Interviewer: The surface this binder covers is a patch of loops and helix on a bacterial high-potential iron-sulfur protein. The binder is an 87-residue miniprotein.

The target sequence is: MTDETSRRNVLRAGLGMLAGALIPARALAQQKIAQKLVQYQEKPKGPQECDNCLHFVPPASCKMVDGKINPKGWCQLYAPKPKS

The starting binder is: SKVKVVKKELEGNKKSVKKIIKKTGKGPKADNAKELYKVVSNNIAAAEELQQQEQQQHGGSEEVEEAAEELALPAPAIKKLIDPLAS

Co-folded model of the target and the binder:
């Protein structure tokens, strides 16, 4: 009697996600970049600071840069928020 | 699909970083480029996983699109890092 591979596949899906095996985007896409790779500094570069950066996550984090981020810091991934 | 576009951009970044690693050989730039290569490779793997979910089309096109938007953030950011490493 061969117990089917279907059961193993269903079990894997059931263990992870019940609603069709969708994986949350955060789990899939969360590969942050080391601060040294982005030339991170703890002081601003002119008017550019982490606290006015599109990617900044208060109080001291970044969507794309790993580790603790000074709100008055700067890195090469800086993207200004839309002015208006 | 958006996942396919993001994956293609990440694969282009991966190729560019690989060229930098070969050109630089060793040193701090090469070490940084190797770390960036790992990041890009992991994001490509995530995009491939999401692409497989997209093929199932299980009524999760909004959920798949949301995941793709999260995945799209690293791609242009990585491109910004490649230019300084290449110079």
């Amino acid at each position: 009697m061969t117990d089917e591979t279907s059961r193993r596949n269903v079990l894997r899906a059931g263990l992870g996600m019940l609603a069709g095996a969708l994986i949350p985007a955060r789990a899939l896409a969360q590969q942050k970049i080391a601060q040294k790779l982005v030339q991170y500094q703890e002081k601003p570069k002119g008017p550019q600071e982490c606290d006015n950066c599109l990617h900044f996550v208060p109080p001291a984090s970044c969507k794309m840069v790993d580790g603790k981020i000074n709100p008055k810091g700067w890195c090469q991934l800086y993207a200004p928020k839309p002015k208006s | 699909s958006k996942v396919k576009v993001v994956k293609k951009e990440l694969e282009g970044n991966k190729k560019s970083v690989k060229k930098i690693i070969k050109k630089t050989g060793k040193g701090p730039k090469a070490d940084n480029a190797k770390e960036l290569y790992k990041v890009v490779s992991n994001n490509i793997a995530a995009a491939e996983e999401l692409q497989q979910q997209e093929q199932q089309q299980h009524g999760g096109s909004e959920e798949v699109e949301e995941a793709a938007e999260e995945l799209a953030l690293p791609a242009p950011a990585i491109k910004k890092l490649i230019d300084p490493l290449a110079s």

How do they meet?

Designer: The binder's second helix lies against target Ile23, Gln31 and Leu37. On its third helix, Ala77 meets target Met64 and Leu77, while Leu81 sits among target Ile33, Val38, Gln76 and Leu77. All structures and outcomes here are computed, not measured.

Interviewer: The first round puts methionine in place of Asn42 and leucine in place of both Ala46 and Gln53. Would that be preferred over the start?

Designer: No, neither is predicted to bind better. On the second helix, Leu46 reaches target Leu28, Gln30 and Gln31, but Met42 gives up a hydrogen bond to target Gln31 and Leu53 only grazes the surface. The binder shifts, and gains may offset losses. The start remains the current lead.

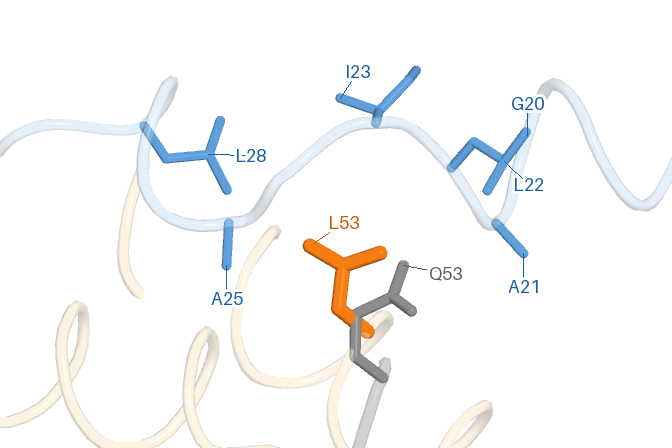
Leucine in place of Gln53 near target Ile23 and Ala25, with the old side chain gray, the new one orange and target residues blue. Only one of the repeated predictions is pictured each time, with dashes for its possible hydrogen bonds; the text follows the consensus of the predictions, so the two can differ.

Interviewer: Would the variant with isoleucine in place of Pro74 bind better or worse?

Designer: Better, by prediction. Proline, in the third helix, hardly reaches target Met64, whereas isoleucine rests against it and target Gln30. The binder shifts, and its Asn43 gains a hydrogen bond to the backbone of target Gln31. Added nonpolar contact and a more regular helix may both help. This becomes the current lead.

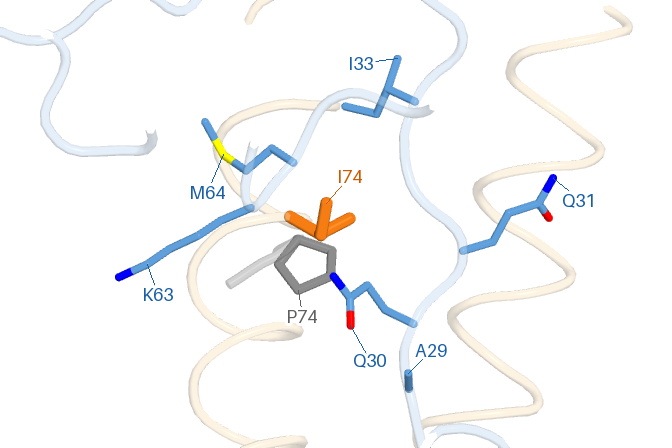
Isoleucine in place of Pro74, with target Gln30 and Met64.

Interviewer: True or false: with alanine in place of Glu35, the binder no longer matches the current lead.

Designer: False; predicted binding is just as good. Alanine loses the salt bridge to target Lys36 but still touches target Leu37, so that charge pair seems dispensable. Glu35 stays.

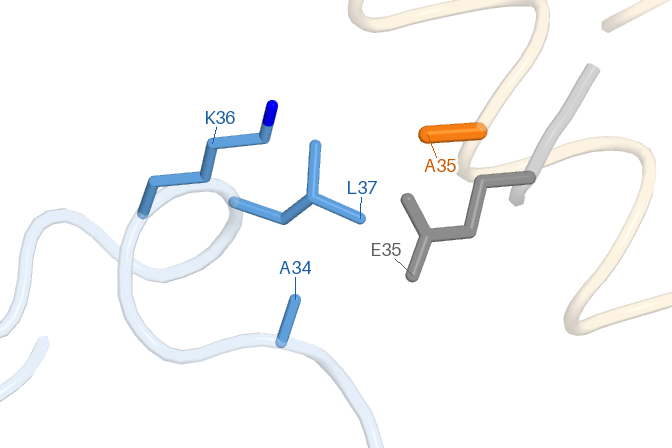
Alanine in place of Glu35, with target Lys36 and Leu37.

Interviewer: Would aspartate in place of Glu35, isoleucine in place of Lys38 and phenylalanine in place of Lys80 be preferred?

Designer: No, modelled binding is about the same. Aspartate keeps the salt bridge, Ile38 only skims target Gln31, and Phe80 meets target Leu77 as lysine does. The greasier side chains find no new partners, and the current lead stands.

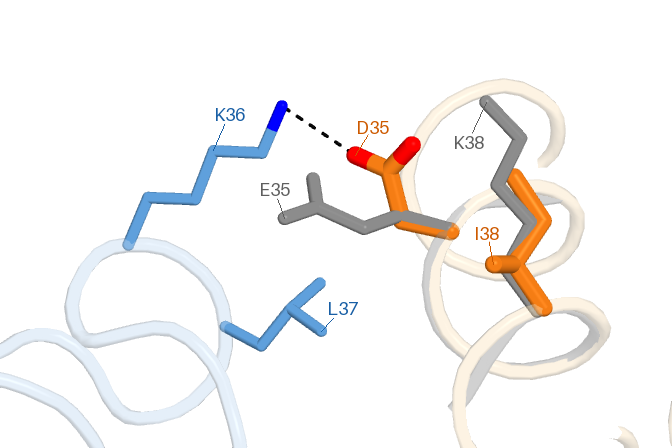
Aspartate in place of Glu35 and isoleucine in place of Lys38, with target Lys36 and Leu37 and the old binder overlaid on the new pose.

Interviewer: Is isoleucine in place of Val39 better or worse?

Designer: Neither, in the prediction. The extra carbon turns a glancing approach to target Gln31 and Ile33 into closer packing, but that is apparently too little to matter alone. It is not adopted here.

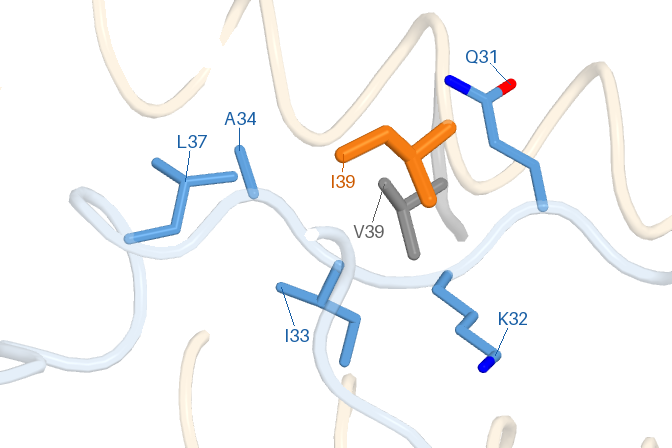
Isoleucine in place of Val39, with target Gln31 and Ile33.

Interviewer: True or false: binding falls off with isoleucine in place of Val39, threonine in place of Ala46 and aspartate in place of Glu70.

Designer: False; it is predicted to improve. Where alanine scarcely reaches the target, Thr46 lies against target Leu28 and hydrogen-bonds to the backbone of Ala29. Its methyl and hydroxyl plausibly suit a loop offering both a nonpolar side chain and exposed backbone. Ile39 meets target Gln31, and Asp70 keeps the contact with target Gln30. No single change can take the credit, and all three enter the current lead.

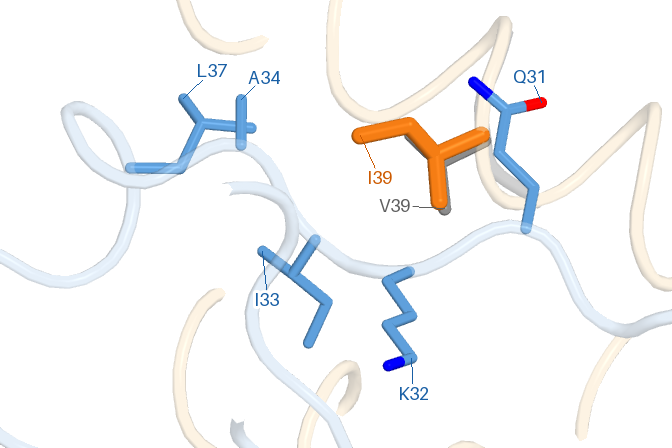
Isoleucine in place of Val39, with target Gln31 and Ile33 and the old binder overlaid on the new pose.

Interviewer: Would methionine in place of Leu36, lysine in place of Asn43 and threonine in place of Leu50 be preferred?

Designer: No, the current lead is expected to bind far better. Met36 still meets target Leu37, and Lys43 bonds to the backbone of target Leu28, Ala29 and Gln31. But Thr50 lets go of target Leu28, the binder shifts, and its Thr46 loses the backbone bond. The new hydrogen bonds apparently cannot make up for the disturbed fit.

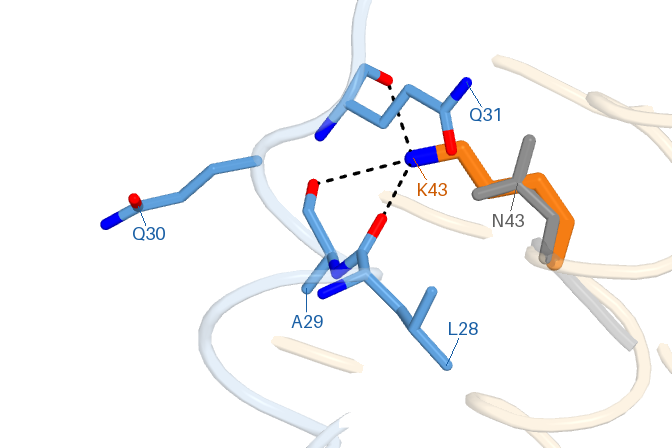
Lysine in place of Asn43, with target Leu28 through Gln31 and the old binder overlaid on the new pose.

Interviewer: Better or worse with alanine in place of Leu36 and glutamine in place of Leu73?

Designer: Worse, as computed. Alanine nearly loses touch with target Leu37, as does glutamine with target Lys63 and Met64. Binder Leu81 also slips off target Val38 and Gln76. Shrinking one leucine and making the other polar probably thins the hydrophobic packing, so both leucines stay.

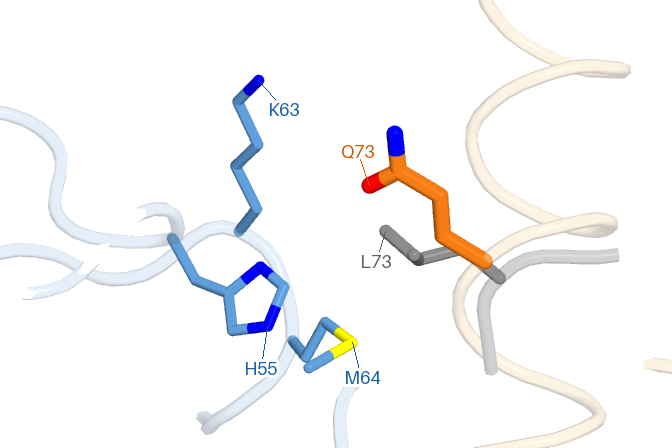
Glutamine in place of Leu73, with target His55, Lys63 and Met64.

Interviewer: True or false: leucine in place of Lys38 and histidine in place of Leu81 weaken binding.

Designer: True, predicted binding is far weaker, and the binder cannot be placed reliably. In the current lead, Lys38 is peripheral, while Leu81 nestles among target Ile33, Leu37, Val38 and Gln76. A polar ring may suit that largely nonpolar patch poorly, though the changes are not separated.

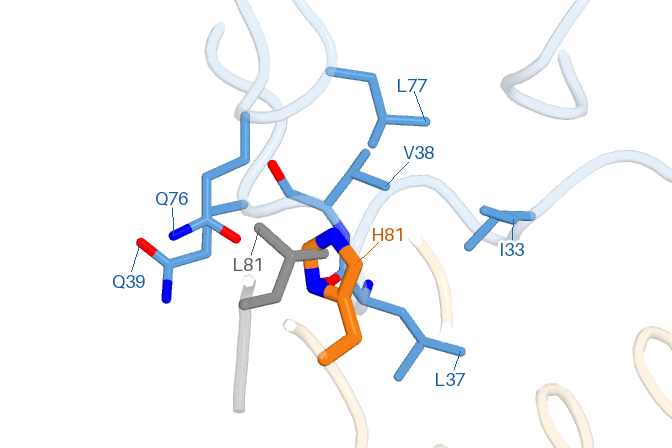
Histidine in place of Leu81, with target Ile33, Leu37, Val38 and Gln76.

Interviewer: Would tyrosine in place of Gln57 be preferred over the current lead?

Designer: No, the two are predicted to bind alike. Neither side chain makes lasting contact with the target from this part of the second helix, so the ring seems to have nothing to grip. Gln57 stays.

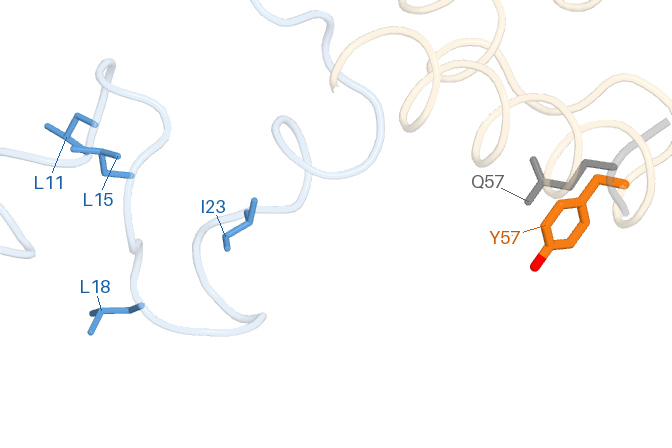
Tyrosine in place of Gln57, with target Leu15, Leu18 and Ile23.

Interviewer: With leucine in place of Asp70 and lysine in place of Ile78, would the variant bind the target better or worse than the current lead?

Designer: Far worse, by prediction. Leu70 leaves target Gln30 for Arg26. Lys78 keeps contact with target Ile33 and bonds to the backbone of Gln31, but brings a charge to a nonpolar contact. The binder moves, separating its Leu50 from target Leu28 and its Leu71 from target Gln30. That rearrangement may be the cost.

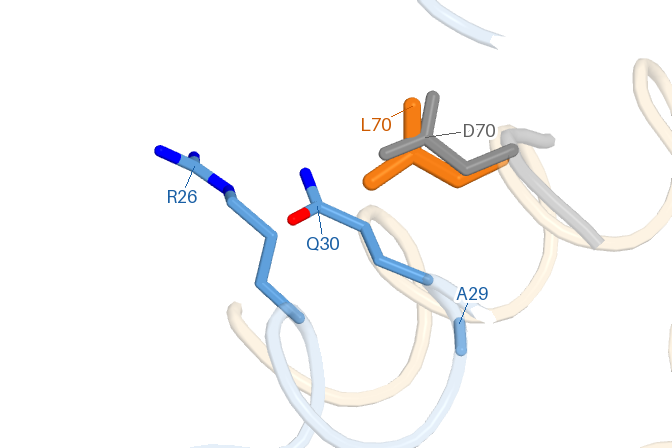
Leucine in place of Asp70, with target Arg26, Ala29 and Gln30.

Interviewer: True or false: the binder falls behind with glutamate in place of Asn43, threonine in place of Leu50 and phenylalanine in place of Leu81.

Designer: True, it is modelled as binding far less well, with no trustworthy arrangement to inspect. The changes put at risk Asn43's bond to the backbone of target Gln31, Leu50's contact with target Leu28, and Leu81's fit beside target Val38. Any of them could be responsible.

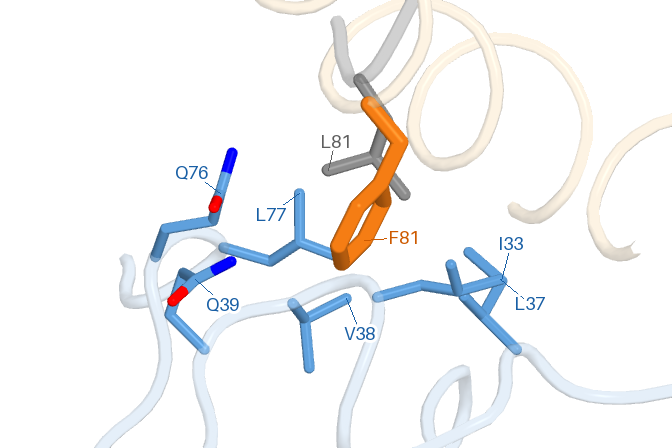
Phenylalanine in place of Leu81, overlaid on the earlier design's pose, with target Ile33, Val38 and Gln76.

Interviewer: Would arginine in place of Ile39, methionine in place of Glu62 and aspartate in place of Glu66 be preferred?

Designer: No, the prediction strongly favors the current lead. Arg39 trades packing against target Gln31 for a backbone bond to target Lys32 and a salt bridge with the target's own Asp66. The binder shifts, and its Thr46 and Leu50 lose their holds on target Ala29 and Leu28. Binder positions 62 and 66 make no lasting target contact, so arginine is the likelier cause, though unproven.

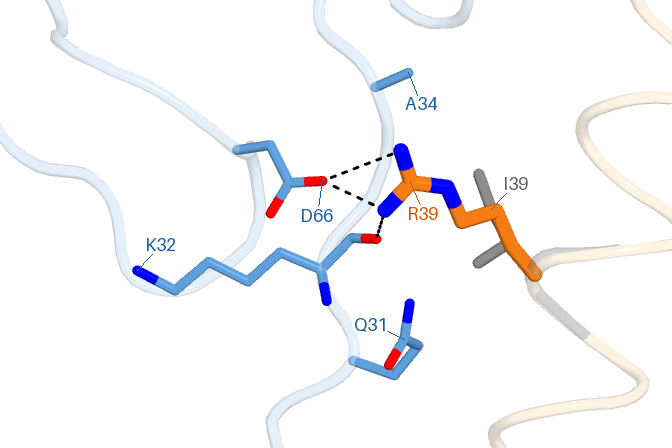
Arginine in place of Ile39, with target Lys32 and Asp66 and the old binder overlaid on the new pose.

Interviewer: Would the variant with phenylalanine in place of Leu36 bind better or worse?

Designer: Better, as computed. Both residues lie against target Leu37, but the broad ring may cover it more fully. Elsewhere, binder Glu49, Ile74 and Leu81 gain contact with target Leu28, Met64 and Leu77 respectively, suggesting that both helices settle more closely. Phe36 joins the current lead.

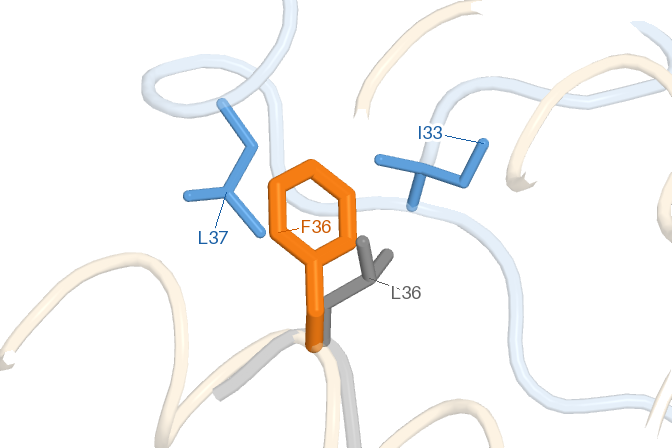
Phenylalanine in place of Leu36, with target Ile33 and Leu37.

Interviewer: True or false: with aspartate in place of both Asn32 and Pro84, it no longer binds as well.

Designer: False; it is expected to bind better, and both changes are kept. Asp32 touches target Leu37 as asparagine does, and Asp84 just brushes target Gln76, where proline has no stable contact. These contacts do not explain the gain.

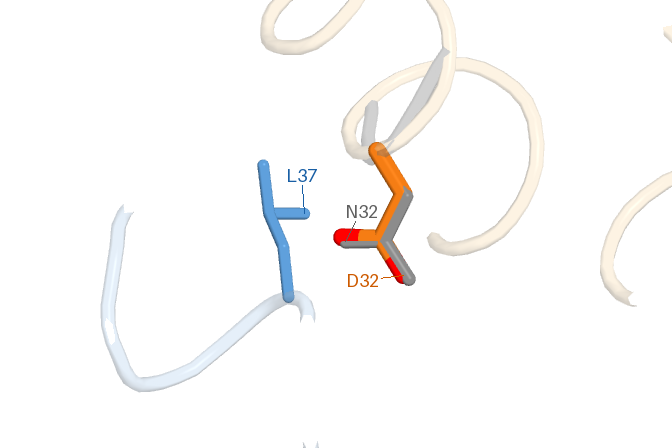
Aspartate in place of Asn32, with target Leu37 and the old binder overlaid on the new pose.

Interviewer: Would glycine in place of Leu50, asparagine in place of Val64 and alanine in place of Leu71 be preferred?

Designer: No, predicted binding is far worse. Ala71 still meets target Gln30 and Asn64 stays marginal, but Gly50 abandons target Leu28, as does binder Glu49. Binder Thr46 loses its backbone bond too. Glycine offers no side chain and can loosen a helix, which may contribute.

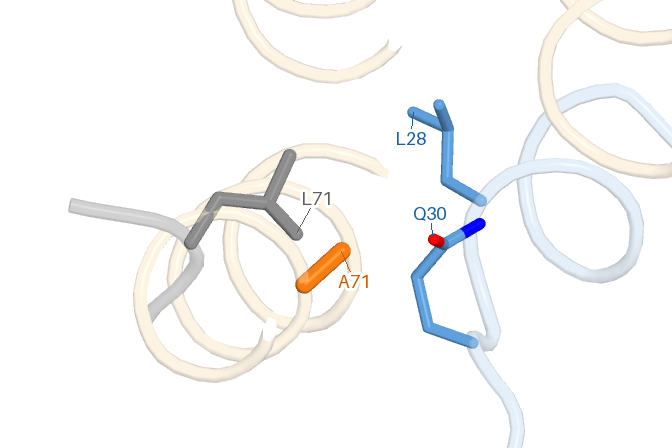
Alanine in place of Leu71, with target Leu28 and Gln30.

Interviewer: Better or worse with arginine in place of Glu35, proline in place of Gln53 and isoleucine in place of Leu81?

Designer: Far worse in the prediction, which finds no dependable placement. Proline may kink the helix where Gln53 meets target Leu28, arginine may repel target Lys36, and isoleucine's branching may fit poorly beside target Val38. This round cannot tell them apart.

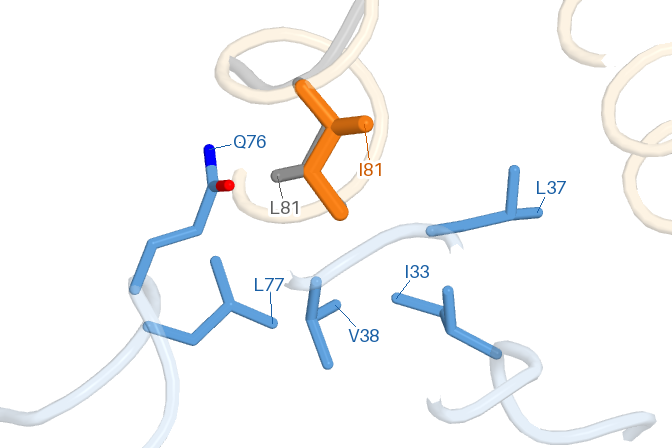
Isoleucine in place of Leu81, overlaid on the earlier design's pose, with target Ile33, Val38 and Leu77.

Interviewer: Which design comes out best overall?

Designer: The one carrying Asp32, Phe36, Ile39, Thr46, Asp70, Ile74 and Asp84, which is predicted to bind far better than the start.

Its sequence is: SKVKVVKKELEGNKKSVKKIIKKTGKGPKADDAKEFYKIVSNNIATAEELQQQEQQQHGGSEEVEEAAEDLALIAPAIKKLIDDLAS

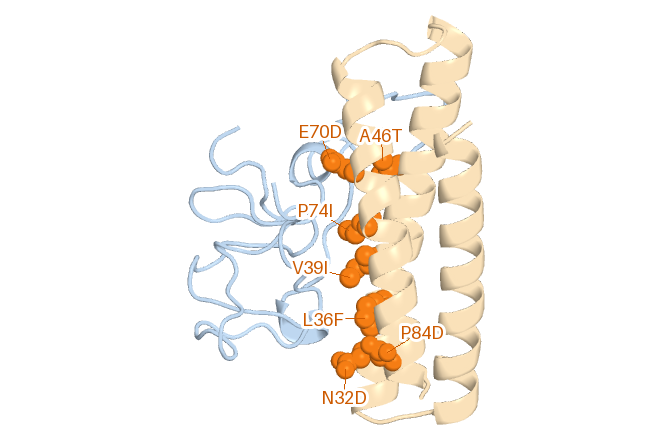
The whole final complex, with the target pale blue, the binder pale orange and side chains that differ from the start as orange spheres.

Interviewer: So what does this target want from a binder?

Designer: The predictions favor nonpolar packing from two helices: phenylalanine at binder position 36 against target Leu37, leucine at 50 against target Leu28, leucine at 73 and isoleucine at 74 over target Met64, isoleucine at 78 on target Ile33, and leucine at 81 among target Ile33, Val38 and Leu77. Along the target loop from Leu28 to Gln31, they favor binder Ile39 alongside compact polar residues, with Asn43 and Thr46 bonding to the backbone.

They disfavor combinations that replace binder Leu50 or Leu81, trim the packing at 36 and 73, or put long charged side chains at 39, 43 or 78, even when new hydrogen bonds form. Those warnings come from grouped changes, so individual blame is uncertain. Extra bulk away from the interface, as at binder position 57, brings no predicted gain.